The target is cytochrome c from Bdellovibrionota.

Target sequence: MKLFKTAIFMLLLAFSVYASESSPTLKSVMKGLGDSVDELNRGIFYEDFKVIETAAHKIANHPKPKTQLPIVVKTLKERMAKFKSFDSKVHDSAAEIVELARKQDLNSIMEKHTVIMNNCVACHTQFRSEISQALSSFSKNTKAK

Starting minibinder: MTELEEMKEQMERVMEEVDDPEELEELIEMYRDWLEDDDDDDEEITEVLEEMLEEVKRRRRRQ

The predicted pose of the binder on its target:
């Protein structure tokens, strides 16, 4: 009876190990956002409203690191509301830039771009080190068995 | 590993590390709320979270 349950459990673990595609990590999401912000800045600099619209759409629809969120939630607890607020302001401001690009309203685009950058910095200043440490520590505990 | 399988593994680790059932229930609810705010509703992950939440509630009732 124990051997049968153990064999089933080990088989499930083996299937989990061989999967090559997984949810994006927080680090990869942040790299993608950084690349999109760089693209947005270039669009603004050259007044290329198609590029602005495309980059802003990518920022507004950035993926979530769904499988790392449990550790983030555990680490931040009640501060998770603040973390979510920074993400929402980036999302909402980027969505507004999509519409403003269609109207070619560069000055209003710059106003929303400032909101995006401020919230990126605020989140990084408050949470980056703590979250990075928690994610690294959690990974080590999984392997230390 | 699929996204769902990876989520289950991460949540099982959190559930093992958090001893207080009330705290664990709050953490699961916050994670679910974050996922539900997304444009792309993941029904499979949400269903598993609801099952985990019900298990935690059962543990609390036994206490």
């Amino acid at each position: 009876m124990k051997l049968f349950k153990t064999a089933i459990f080990m088989l499930l673990l083996a299937f989990s190990v061989y999967a090559s595609e997984s949810s994006p990590t927080l680090k990869s999401v942040m790299k993608g956002l950084g690349d999109s912000v760089d693209e947005l800045n270039r669009g603004i600099f050259y007044e290329d409203f198609k590029v602005i619209e495309t980059a802003a759409h990518k920022i507004a629809n950035h993926p979530k690191p769904k499988t790392q969120l449990p550790i983030v939630v555990k680490t931040l607890k009640e501060r998770m509301a603040k973390f979510k607020s920074f993400d929402s302001k980036v999302h909402d401001s980027a969505a507004e830039i999509v519409e403003l690009a269609r109207k070619q309203d560069l000055n209003s685009i710059m106003e929303k771009h400032t909101v995006i950058m401020n919230n990126c910095v605020a989140c990084h200043t408050q949470f980056r080190s703590e979250i990075s440490q928690a994610l690294s520590s959690f990974s080590k505990n999984t392997k230390a068995k | 590993m699929t996204e769902l399988e990876e989520m289950k593994e991460q949540m099982e680790r959190v559930m093992e590390e958090v001893d207080d059932p009330e705290e664990l229930e709050e953490l699961i609810e916050m994670y679910r709320d974050w996922l539900e705010d997304d444009d792309d509703d993941d029904e499979e992950i949400t269903e598993v979270l609801e099952e985990m939440l019900e298990e935690v509630k059962r543990r609390r009732r036994r206490q």

Every structure and effect described here comes from a computed prediction of the interface, not from a measurement.

The first mutant changes the binder with M1G and E23S. Met1 grazes the target's Glu21 and Ser22, while Glu23 forms a salt bridge with its Lys77. Is this a predicted gain in affinity? No, predicted affinity falls, and no reliable pose emerges. Serine cannot supply the charge pairing, a plausible cause. The start remains our working design.

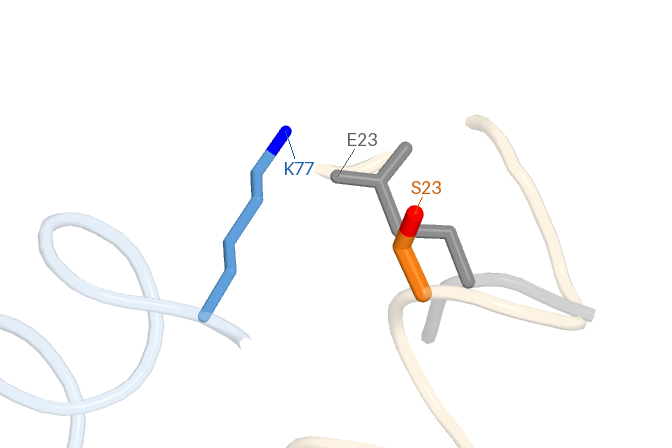
E23S is laid onto the earlier pose near the target's Lys77, with the old side chain gray, the new one orange and target residues blue. Here and below, any dashes link polar atoms that lie close in one sampled model; the discussion ignores those that don't recur across predictions.

Consider M11E with M30Q. Met11 rests on the target's Pro70, and Met30 on its Val73 and Lys77. Is this predicted to improve on the working design? No, it is a step backward, with an uncertain placement. Both changes put polar groups against largely nonpolar surface, which probably suits them poorly.

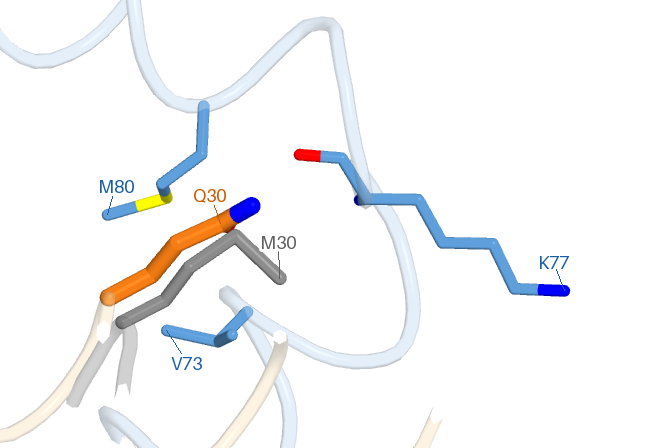
M30Q is shown with the target's Val73, Lys77 and Met80.

Take E23Q and D40N, where Glu23 pairs with the target's Lys77 and Asp40 brushes its Lys66. Would this mutant be expected to bind better or worse? Worse, and it finds no dependable pose. Amides keep the shape of these acids without the charge, so attraction to the lysines may matter.

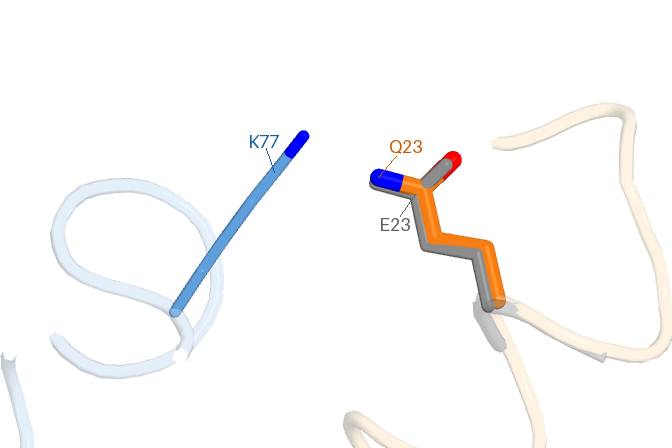
E23Q is overlaid on the earlier pose beside the target's Lys77.

Now come R13E and D33S. Arg13 lies against the target's Phe138, Asn141 and Thr142, hydrogen-bonding to Thr142 and the Phe138 backbone; Asp33 just reaches its Lys84. Should we expect enhanced or reduced affinity? Reduced, with the pose unresolved. Glutamate lacks arginine's reach and hydrogen-bond donors, which could explain it.

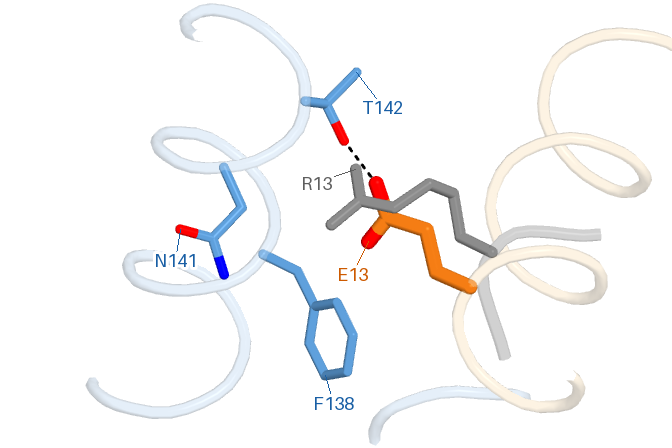
R13E appears with the target's Phe138, Asn141 and Thr142.

In M30I with I45M, the old Met30 touches the target's Val73 and Lys77, and Ile45 skims its Lys66. Does the modelled binder hold on as well as before? Yes, and far better. Ile30, in the binder's second helix, sits against the target's Val73 and Met80, while Met45 makes no lasting contact. A branched hydrophobe may fit this greasy patch better than methionine or glutamine, though neither change is tested alone. This becomes the working design.

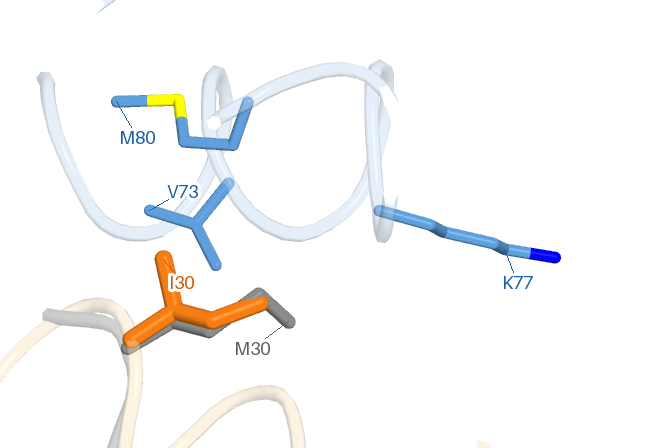
M30I is drawn among the target's Val73, Lys77 and Met80.

Next are E3H, E23Y and W34V. Glu3 hydrogen-bonds to the target's Ser23, Glu23 pairs with its Lys77, and Trp34 spans its Lys64, Leu69, Met80, Phe83 and Lys84. Is the predicted binding more or less avid? Much less, with no trustworthy pose. Valine presumably leaves much of the tryptophan's site empty, and both acids are gone too.

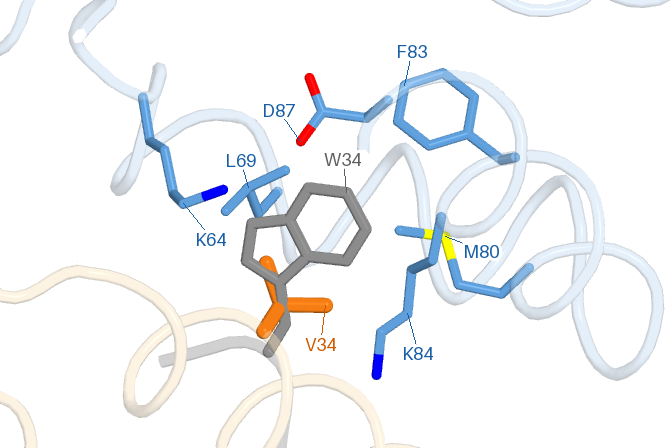
W34V faces the target's Lys64, Leu69, Met80, Phe83, Lys84 and Asp87.

Suppose we combine R13E and W34M, replacing the arginine beside the target's Phe138 and the tryptophan over its Leu69, Met80 and Phe83. Does predicted affinity rise? No, it drops. The binder shifts, Glu13 pairs with the target's Lys74, and Met34 reaches only its Leu69 and Phe83. The new salt bridge apparently cannot repay the lost packing.

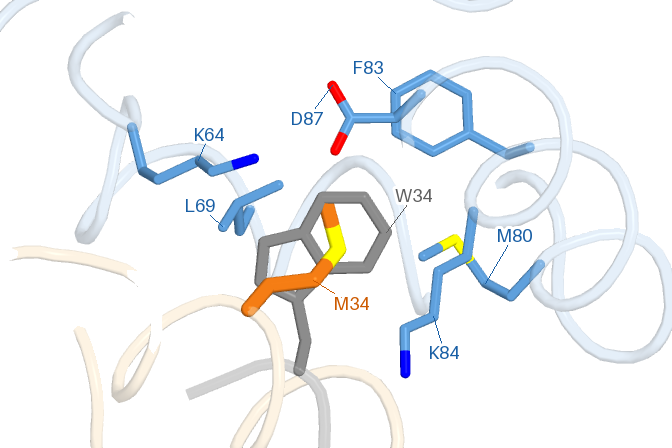
W34M is shown near the target's Leu69, Met80, Phe83 and Lys84.

E17D and V18M act at the end of the binder's first helix. Both old residues touch the target's Lys74, Glu17 through a salt bridge, and Glu17 also meets its Phe138. Is an improvement predicted? No, a setback. Met18 still touches the lysine, and Asp17 keeps the bridge but loses the packing, perhaps because it is too short.

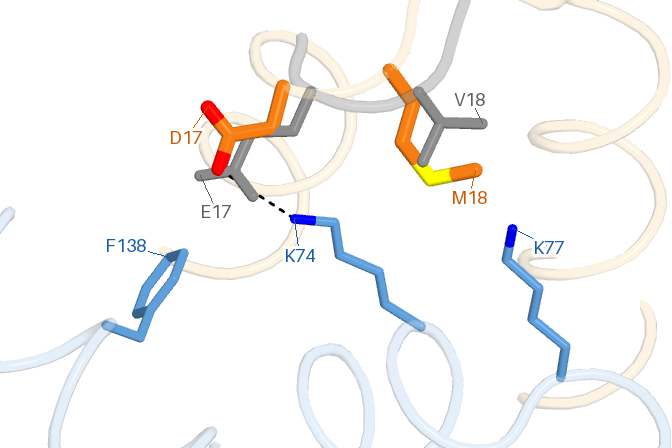
E17D and V18M appear beside the target's Lys74, Lys77 and Phe138.

With D37Y and D38W, we replace aspartates that form salt bridges to the target's Lys84 and Lys64, respectively. Would modelled binding be better or worse? Better. Tyr37 lies along the target's Lys84, Asp87 and Ser88, hydrogen-bonding to Asp87 and the Ser88 backbone. Trp38 covers its Lys64, Pro65, Lys66 and Leu69. Lysines have long hydrocarbon stems, and covering these with rings seems worth more here than pairing their charges. We carry both changes forward.

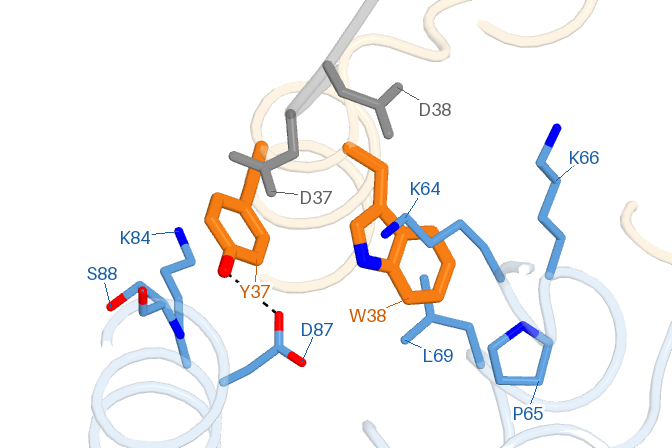
D37Y and D38W are drawn with target residues including Lys64, Lys66, Lys84 and Asp87.

Consider Q10V with W34M. Gln10 touches the target's Pro70 and Phe138, and Trp34 its Leu69, Met80, Phe83 and Lys84. Is the expected effect enhancing or reducing? Strongly reducing, and the placement becomes unreliable. Suspicion falls on losing the tryptophan, as in earlier mutants, so this says little about valine.

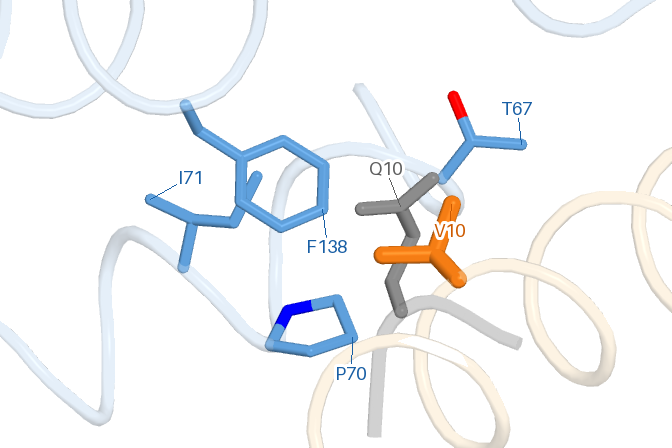
Q10V sits near the target's Thr67, Pro70, Ile71 and Phe138.

Now pair E6Q with W34M. Glu6 leans on the target's Thr67, and Trp34 fills the same hydrophobic site. Is the predicted grip as good as before? No, it is far weaker, without a settled pose. The shared change again suggests that flexible methionine cannot replace a broad, rigid ring.

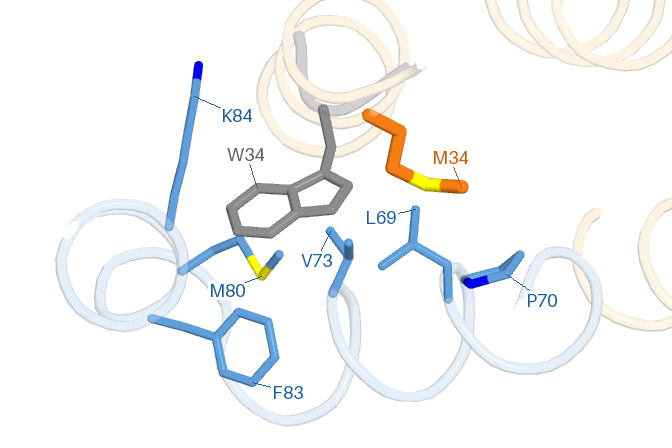
W34M is shown with the target's Leu69, Pro70, Val73, Met80, Phe83 and Lys84.

Take E3P and Q10E. Glu3 hydrogen-bonds to the target's Ser23 and now pairs with its Lys66; Gln10 lies against its Pro70 and Phe138. Should the mutant bind more or less avidly? Far less, by prediction. Pro3 merely touches the serine, while Glu10 keeps the glutamine's neighbors. Lost polar bonds and a charge against nonpolar surface could both contribute.

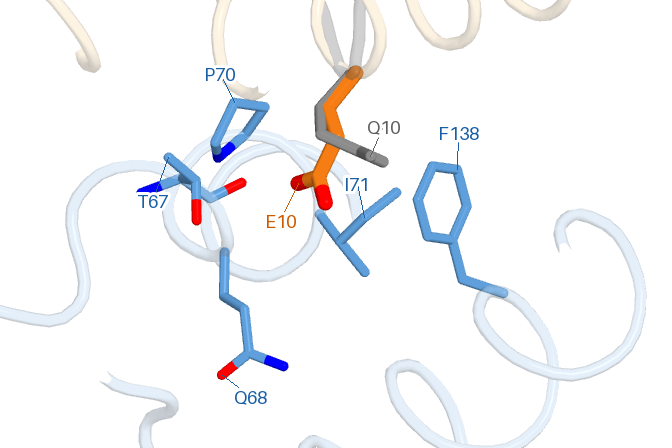
Q10E appears with the target's Thr67, Gln68, Pro70, Ile71 and Phe138.

What about E3Q and L35F? Glu3 bonds to the target's Ser23 and Lys66, and Leu35 hardly reaches its Leu69. Is a gain in affinity predicted? No, a loss. Phe35 does settle on Leu69, but Gln3 only rests against the target's Ser23 and Thr67. The missing hydrogen bond and salt bridge may outweigh the added packing.

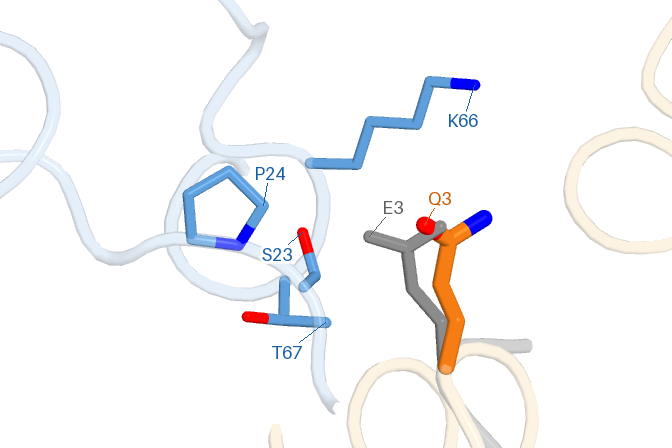
E3Q is drawn beside the target's Ser23, Pro24, Lys66 and Thr67.

Another mutant carries Y37G, W38D and R60F. Tyr37 contacts the target's Lys84, Asp87 and Ser88, Trp38 covers its Lys64 to Lys66 and Leu69, and Arg60 has no regular partner. Is this predicted to beat the working design? No, it falls far behind. Gly37 and Phe60 make no stable contact, and Asp38 only grazes the target's Lys64. Stripping away the aromatic pair is the likely cause, and glycine may also loosen the helix.

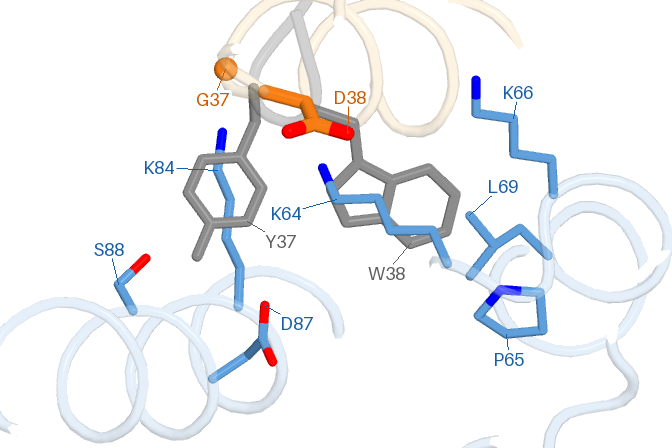
Y37G and W38D are shown with target residues including Lys64, Leu69, Lys84 and Ser88.

Consider E9R with Q10V. Glu9 has no consistent target contact, while Gln10 meets the target's Pro70 and Phe138. Would predicted binding be better or worse? Better. Arg9 also stays clear, and Val10 adds the target's Ile71 to the glutamine's neighbors. A small hydrophobe plausibly suits this patch, provided the binder's Trp34 remains, though Arg9 could help indirectly. This is our new working design.

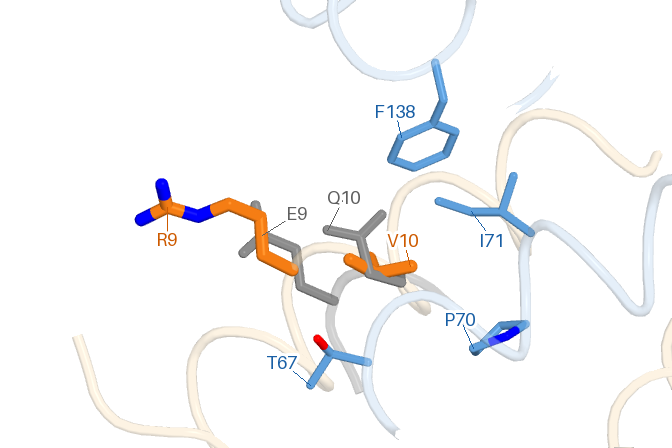
Q10V and E9R appear near the target's Thr67, Pro70, Ile71 and Phe138.

On this background, try R13E and W34M again. Arg13 contacts the target's Phe138 and Asn141, and Trp34 its Leu69, Met80, Phe83, Lys84 and Asp87. Do we expect affinity to be enhanced or reduced? Greatly reduced, with no convincing pose. The gains elsewhere apparently cannot compensate for these side chains.

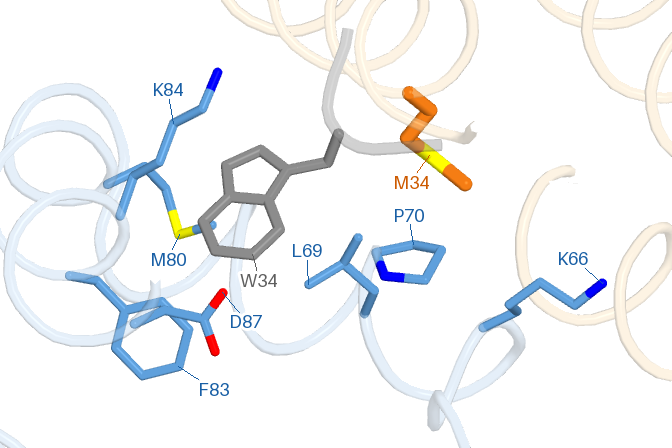
W34M is laid onto the earlier pose near the target's Leu69, Met80, Phe83 and Lys84.

Now take E6Q, P21L and L27I. Glu6 hydrogen-bonds to the target's Thr67, Pro21 has no steady partner, and Leu27 touches the target's Val73 and Lys74. Does the modelled mutant hold on as well? Yes, and better still. Gln6 touches the target's Ser22 and Thr67 and hydrogen-bonds to its Ser23 backbone. Ile27 keeps the leucine's partners, and Leu21 stays out of contact. The new hydrogen bond may help, but the contacts cannot apportion the credit. We keep all three changes.

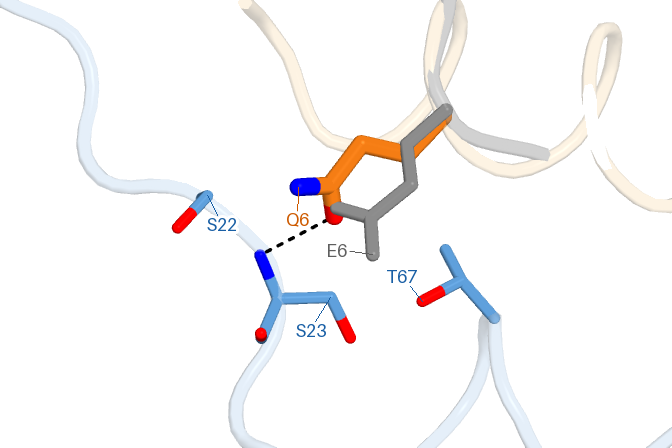
E6Q is shown with the target's Ser22, Ser23 and Thr67.

That mutant is the best overall, predicted to bind far better than the start through a confidently modelled interface.

Final sequence: MTELEQMKRVMERVMEEVDDLEELEEIIEIYRDWLEYWDDDDEEMTEVLEEMLEEVKRRRRRQ

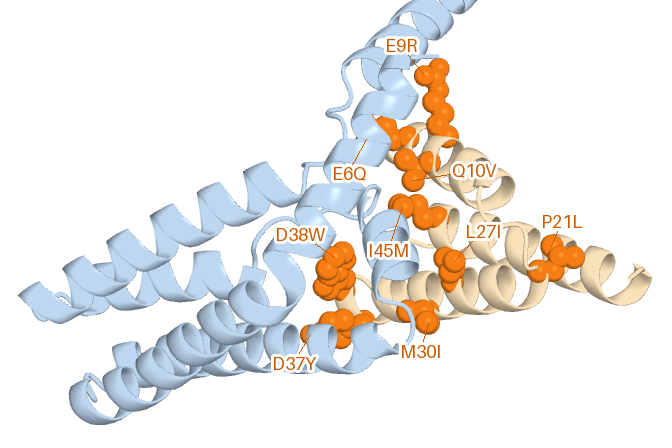
The final complex shows the target in pale blue, the binder in pale orange and the side chains changed from the start as orange spheres.

So what does this target want? The predictions favor a hydrophobic center, with the binder's Trp34 over the target's Leu69, Met80 and Phe83, Ile30 against its Val73 and Met80, and Ile27, Tyr31 and Met11 around its Pro70 and Val73. They favor aromatic rings at binder positions 37 and 38, beside the target's Lys84 and Lys64, and a small hydrophobe at position 10, against its Ile71 and Phe138.

Around that center, they favor polar side chains with reach: the binder's Glu3 and Gln6 at the target's Ser23, Arg13 at its Phe138 and Thr142, and Glu17 and Glu23 at its Lys74 and Lys77. They argue against shrinking the binder's Trp34, removing its aromatic pair, putting acids at positions 10, 11 or 13, or neutralizing Glu3 and Glu23. Since every mutant combines changes, each preference is an inference, and the one for Trp34 has the most repeated support.